# Swapping side chains on a minibinder for a DUF2285 protein

The target was a DUF2285 domain-containing protein from Alphaproteobacteria.

Target sequence: MDPGTLIIASAPPRFAADGTFDPTAFGKVVADRSDEGDRQVVIGDARGEIHVWMNERAPSRPAIILPLDASLEIRLEVASRFVRRLQGGAAGPLPRALQLTAQRRTRLILLLHALDFRLGGAGPRDIAASLIDAEDAELPALEWKSSATRRKANRLIHDSIALMNGGYKRLLRGG

Starting minibinder: MKEDSIIKKMLEKFKKDPKKYIKDPKETLKILKFGKKMRSILGFEEEAEQFRKAIEEVKKLIEELKKS

Here is the predicted structure of the unmutated complex.
């Protein structure tokens, strides 16, 4: 389940949570789709849409489900936005990890692939062959040493290590 | 689809010759754990699961290296 999607389900019977979840109480409903057994709702918000998934059309004791996975911190931030709306306040901004531009997302994926190749001992030429420019990766040694593609591969390797060693925090925070 | 994922290829290398490819077990696990975490954050849950499985396999290989 995408960590930007809030999970709502029926709480166990001994937990009192009277009423039902009414999406229109939280804002403008942008989308509301039901499949057999599942329901997906998108609620508009000026600081980022609220996406809700429910394992049934109308949970009887609506409760937030937070899977204990690697994205738990993001899920907590998403849940906090919803809770602020539930209490009548402004949701606030989306978690920074969910505000990535398409360009930042593409760059991040490229850096992660470079790290994967380095698990097997890949050097700049191998990285260039797989991720940058296969033709330039076949250049004779002297031409390769001075090529822009070699410099790009070395930068990709450097940036991928920096990402892992703390740089991802800056990217996720936007600053 | 046409090509095995990078992580599957790396696992084959690790299994074939763990001494050669797992030179720094702590660093190898660090890269794998980071890769899993980032795939989950980006919503690539199938890839994150492949990394989880790879972490378990590499832990077994590291324990085998300790017995030699």
């Amino acid at each position: 389940m995408d960590p930007g999607t809030l999970i709502i389900a029926s709480a166990p019977p001994r937990f009192a949570a009277d009423g039902t979840f009414d999406p229109t109480a939280f804002g403008k409903v942008v989308a509301d789709r039901s499949d057999e057994g599942d329901r997906q709702v998108v609620i508009g918000d000026a600081r980022g849409e609220i996406h809700v998934w429910m394992n049934e059309r109308a949970p009887s004791r609506p409760a937030i489900i937070l899977p204990l996975d690697a994205s738990l911190e993001i899920r907590l931030e998403v849940a906090s936005r919803f809770v602020r709306r539930l209490q009548g306040g402004a949701a606030g901004p989306l978690p920074r990890a969910l505000q990535l531009t398409a360009q930042r997302r593409t760059r991040l994926i490229l850096l992660l692939h470079a790290l994967d190749f380095r698990l097997g001992g890949a050097g700049p030429r191998d990285i260039a062959a797989s991720l940058i420019d296969a033709e330039d990766a076949e250049l004779p040694a002297l031409e390769w040493k001075s090529s822009a593609t070699r410099r790009k591969a070395n930068r990709l390797i450097h940036d991928s290590i920096a990402l892992m060693n703390g740089g991802y925090k800056r990217l996720l925070r936007g600053g | 689809m046409k090509e095995d994922s990078i992580i599957k290829k790396m696992l084959e290398k690790f299994k074939k010759d763990p001494k050669k490819y797992i030179k720094d077990p702590k660093e190898t696990l660090k890269i794998l754990k980071f890769g899993k975490k980032m795939r989950s954050i980006l919503g690539f849950e199938e890839e994150a699961e492949q990394f989880r499985k790879a972490i378990e396999e590499v832990k077994k290989l590291i324990e085998e290296l300790k017995k030699s």

All structures and outcomes here were predicted by a model, and none was tested experimentally.

## The middle of the second helix

The first mutant carried F34V, in the binder's second helix, and predicted affinity decreased. Phe34 had rested against a hydrophobic patch formed by the target's Leu112, Leu115, Leu163, Met164 and Tyr168. The much shorter valine reached only Met164.

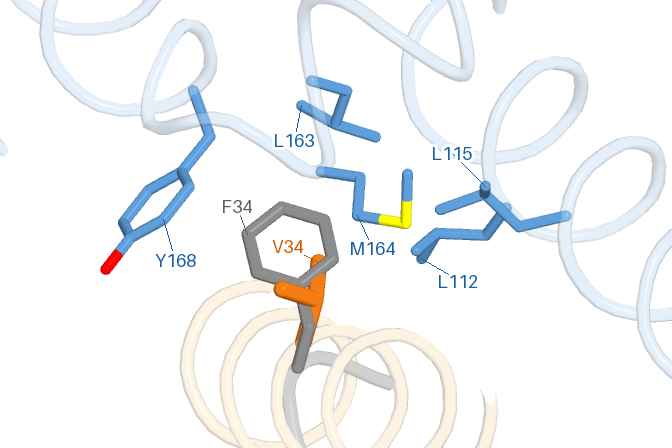
F34V beside target Leu112, Leu115, Leu163, Met164 and Tyr168, with the old side chain in gray, the new one in orange and target residues in blue. In every panel, a dashed line is a polar contact in that particular model; the text counts only contacts that most of the models share.

With F34A, predicted binding was also weaker than for the starting design. Alanine's methyl group kept only the contact with target Met164, and the binder shifted its pose.

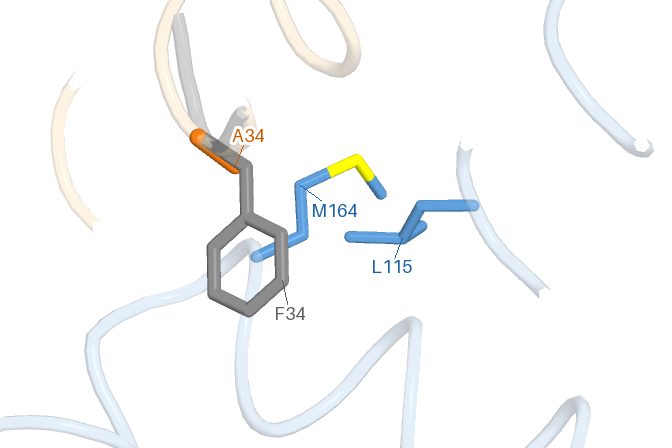
F34A near target Leu115 and Met164, with the old binder overlaid on the new pose.

F34L was likewise disfavored by the calculation. Leucine held on to the target's Leu163, Met164 and Tyr168 but lost Leu112 and Leu115. All three swaps gave up those two leucines, suggesting that a side chain here needed the reach to span the patch as well as hydrophobicity.

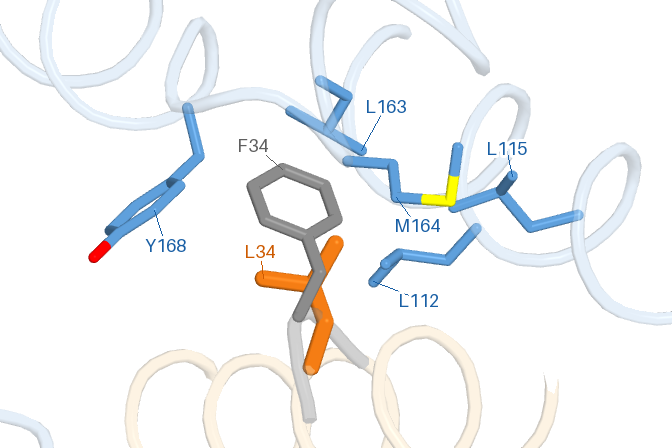
F34L among target Leu112, Leu115, Leu163, Met164 and Tyr168.

Farther along the helix, R39L sharply decreased predicted affinity. Arg39 had lain against target Leu112 and formed a salt bridge with Asp116, which leucine cannot do. That loss is a plausible cause, but the model could not place this mutant reliably, so its contacts are unknown.

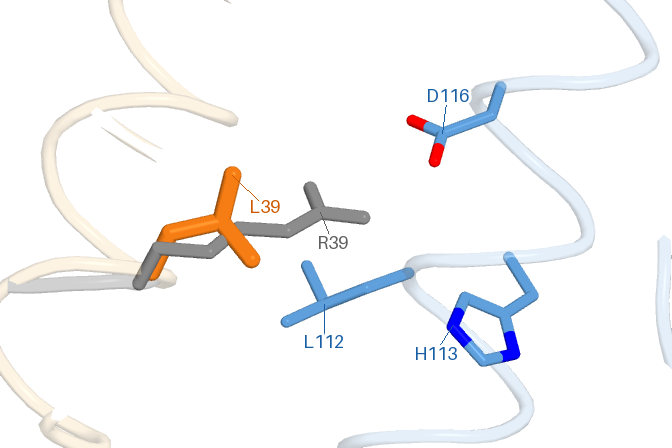
R39L overlaid on the earlier design's pose, near target Leu112, His113 and Asp116.

The next mutant combined F14T, in the first helix, with R39K, and the modelled interface deteriorated greatly. Threonine lost Phe14's contact with target Leu119. Lysine still touched target Leu112 but made no salt bridge to Asp116, perhaps because it lacks arginine's reach and broad guanidinium group. Either swap, or both, could have caused the drop.

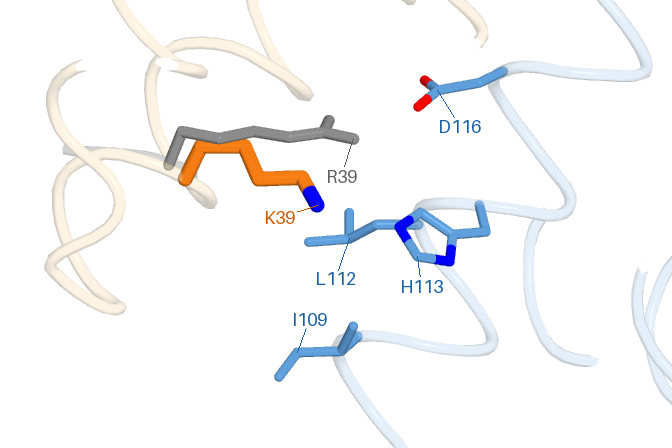
R39K with target Ile109, Leu112, His113 and Asp116.

## The rim and the first helix

I41L, near the end of the second helix, left predicted affinity about the same. Ile41 had touched target Ile74, whereas leucine only grazed Leu172. A backbone hydrogen bond between binder Ser40 and target Ser71 also vanished, so neither original contact seemed to matter much. The starting sequence remained the working design.

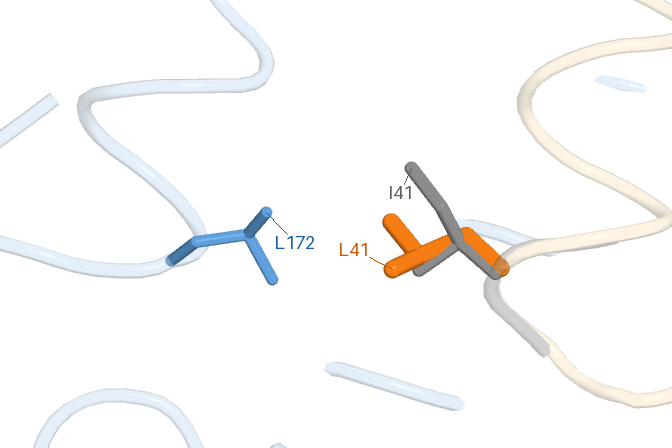
I41L near target Leu172, with the old binder overlaid on the new pose.

In the first helix, I6L made little difference to predicted binding. Ile6 had leaned on the target's His113, Asp116 and Phe117, and the similarly sized leucine kept the latter two.

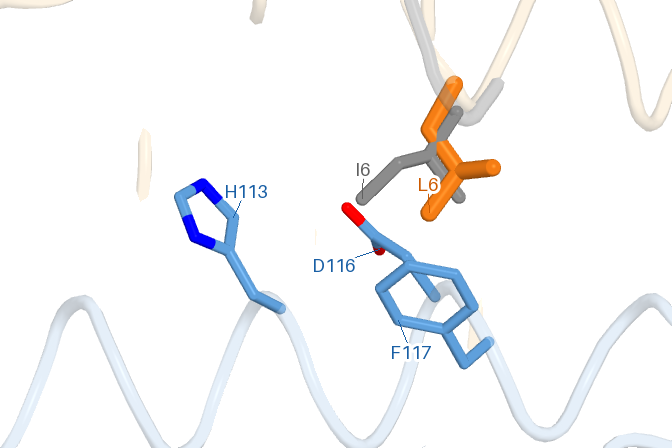
I6L beside target His113, Asp116 and Phe117.

Pairing I41V with F51V, in the third helix, was expected to reduce affinity. Binder residue 41 traded target Ile74 for Leu172, while Val51 lost the phenylalanine's glancing contact with target Asp116. Since Ile74 had been lost before without penalty, the missing ring may have mattered more, perhaps as support for the binder's fold. Neither swap was tried alone, however.

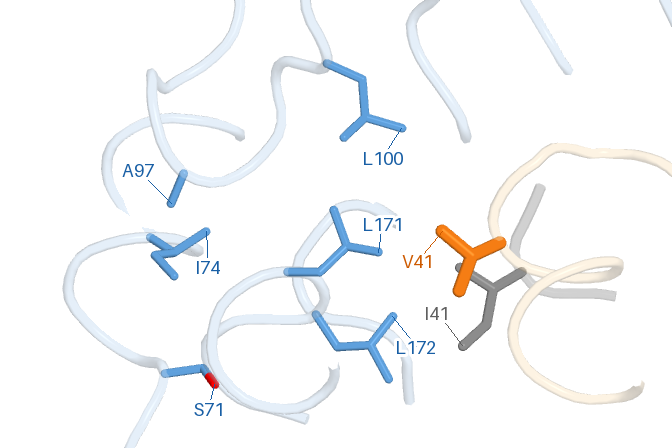
I41V with nearby target residues, including Ser71, Ile74 and Leu172.

The calculation was indifferent to K13R. Lysine and arginine carry the same charge, and from this first-helix position each merely brushed target Gly120.

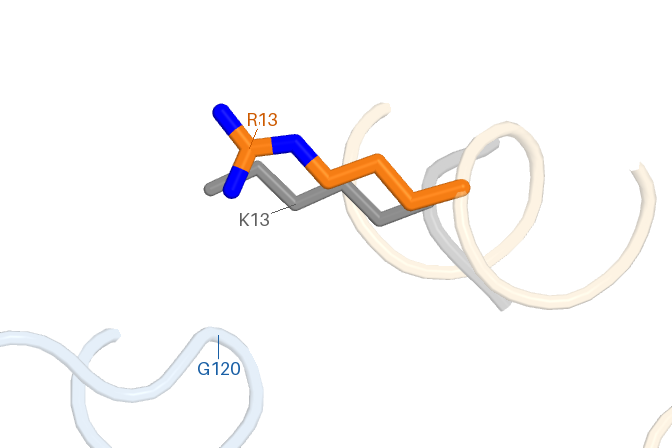
K13R next to target Gly120.

I6N and F34Y together left the modelled interface about as good as before. Asn6 retained only a faint touch on target Phe117. Tyr34 lost target Leu163 but still covered Leu112, Leu115, Met164 and Tyr168. It thus kept the two leucines that the smaller replacements had missed, consistent with a preference for an aromatic ring.

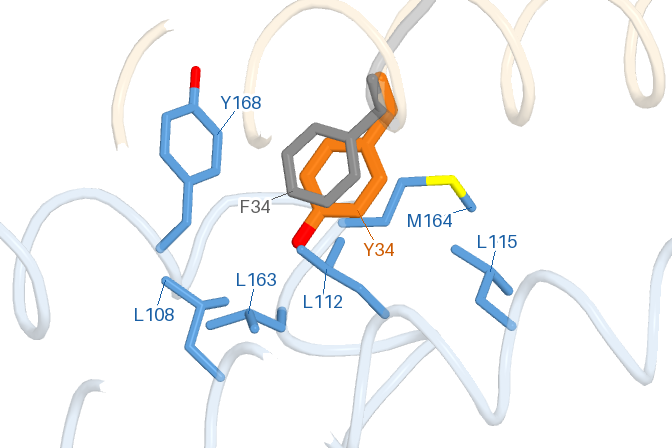
F34Y among target Leu108, Leu112, Leu115, Leu163, Met164 and Tyr168.

Predicted affinity also held steady with I6V. Valine stayed against target Asp116 and let go of His113 and Phe117. Although binder position 6 sat in the interface, it appeared to contribute little. No swap had been carried forward so far.

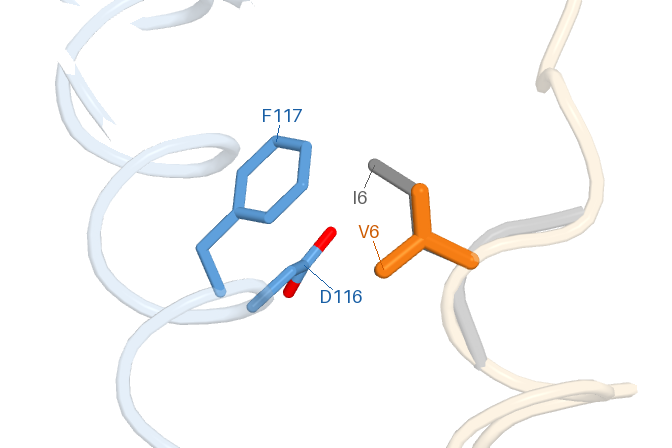
I6V near target Asp116 and Phe117, with the old binder overlaid on the new pose.

A mutant with K2S and F14M showed stronger predicted binding and became the working design. Binder residue 2, in the N-terminal loop, had no lasting target contact before or after. Met14 lay against target Leu119 just as Phe14 had. Flexible methionine might fit that leucine more comfortably, but the contacts do not explain the gain or reveal which swap produced it.

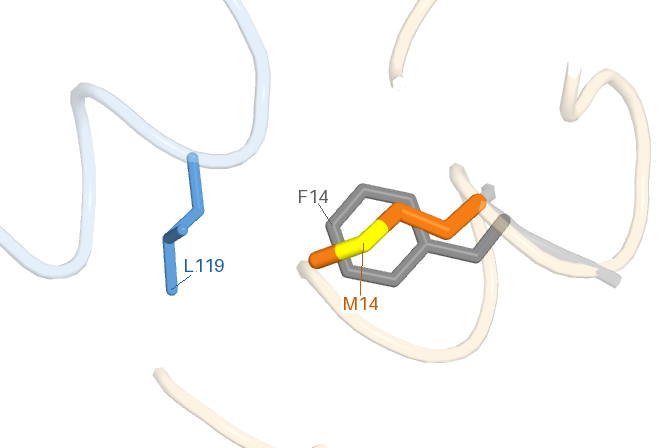
F14M against target Leu119.

## The third helix and the charged positions

Added to this new working design, Q50E brought no appreciable change in predicted affinity. Neither glutamine nor glutamate engaged the target from this third-helix position, so the added charge had no evident partner there.

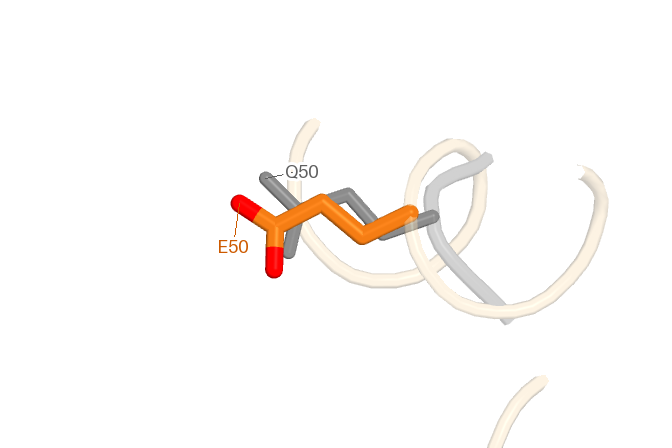
Q50E, with no target residue near enough to draw.

Next came K36M in the second helix with E45R in the third, a pair the calculation neither favored nor disfavored. Binder residue 36 made no consistent target contact in either form. Glu45 had sat near another negative charge, target Asp69, and arginine removed that pairing without finding a stable partner. Relieving the likely repulsion was apparently not enough in this mutant.

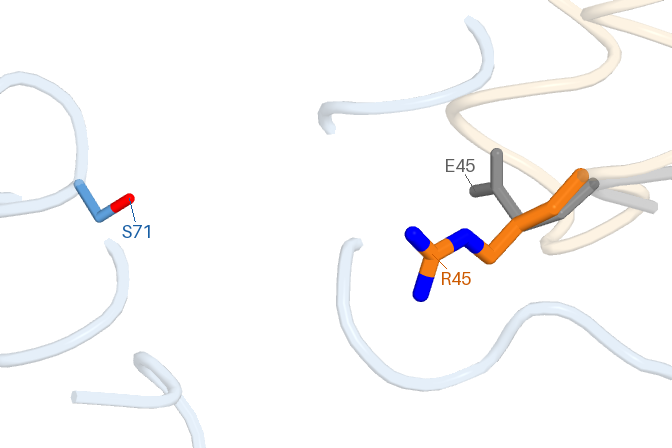
E45R near target Ser71.

Back in the second helix, R39Y weakened predicted binding. Tyrosine preserved the contact with target Leu112 and even hydrogen-bonded to Asp116, but the salt bridge was gone. A neutral hydroxyl seemed an incomplete substitute for arginine's charge beside this aspartate.

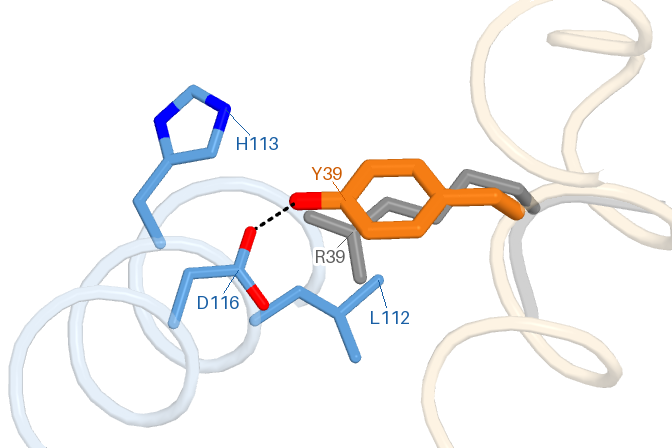
R39Y with target Leu112, His113 and Asp116.

E3D, in the N-terminal loop, left predicted binding essentially unchanged. The swap shortened an acidic side chain, and neither version held a contact with the target.

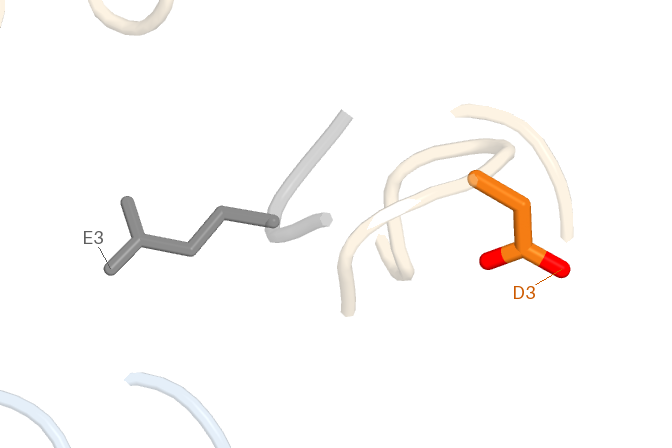
E3D, with the old binder overlaid on the new pose and no target residue near enough to draw.

With E45H, the modelled interface improved, and the swap joined the working design. Where glutamate had been close to target Asp69, histidine settled against the target's strand residues Val30 and Val42 and hydrogen-bonded to Glu49 in a loop. Its ring offers both a flat surface and polar nitrogens, which probably suited this mixed site better than glutamate or arginine did.

Other contacts moved too. Binder Lys59 gained a salt bridge with target Glu36, although binder Glu56 came near the like-charged target Asp35, and binder Lys37 lost its hydrogen bond to target Tyr168. The gain may reflect the balance of all these changes.

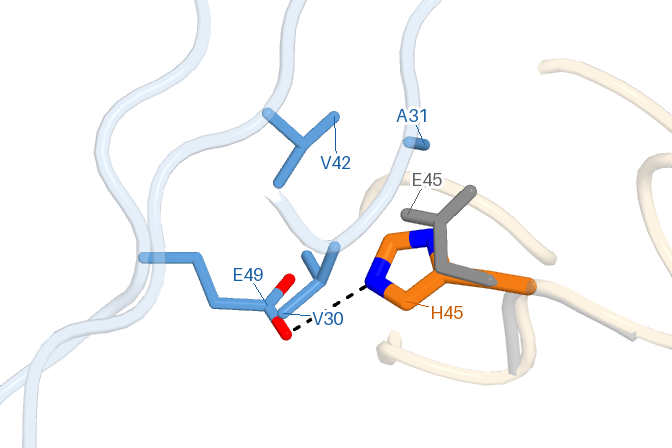
E45H with target Val30, Ala31, Val42 and Glu49, the old binder overlaid on the new pose.

## The interface as a whole

The best design carried K2S, F14M and E45H, and its predicted binding was far stronger than that of the starting design.

Final sequence: MSEDSIIKKMLEKMKKDPKKYIKDPKETLKILKFGKKMRSILGFHEEAEQFRKAIEEVKKLIEELKKS

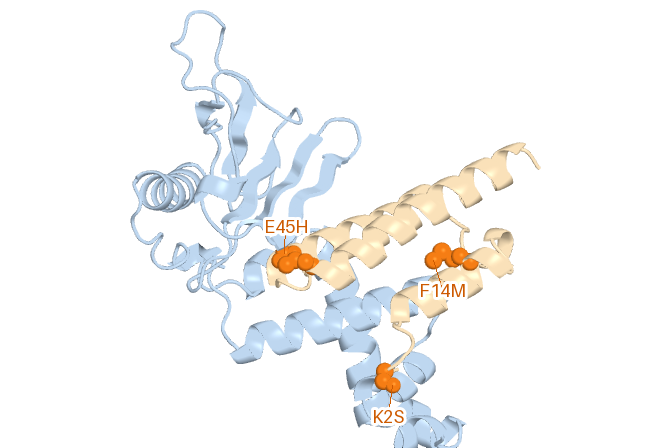
The final complex, with the target in pale blue, the binder in pale orange and the side chains that differ from the start as orange spheres.

The predictions favor a binder whose second helix covers the target's hydrophobic helical surface. Binder position 34 calls for an aromatic ring that reaches target Leu112 and Leu115 as well as Met164 and Tyr168. Position 39 does best with arginine, salt-bridged to target Asp116. The binder's Ile31, Met38 and Leu42 extend the nonpolar face, though they were never varied.

Around that core, the calculations favor histidine at binder position 45, facing target Val30, Val42 and Glu49. They also point to a sizeable hydrophobic residue at position 14 against target Leu119, although that evidence comes only from paired swaps. Binder positions 3, 6, 13 and 50 tolerated the replacements tried, and position 41 accepted leucine.

The changes to avoid, as far as predicted affinity goes, are smaller aliphatic side chains at position 34, any swap at 39 that gives up the salt bridge, and trimming positions 41 and 51 to valine together.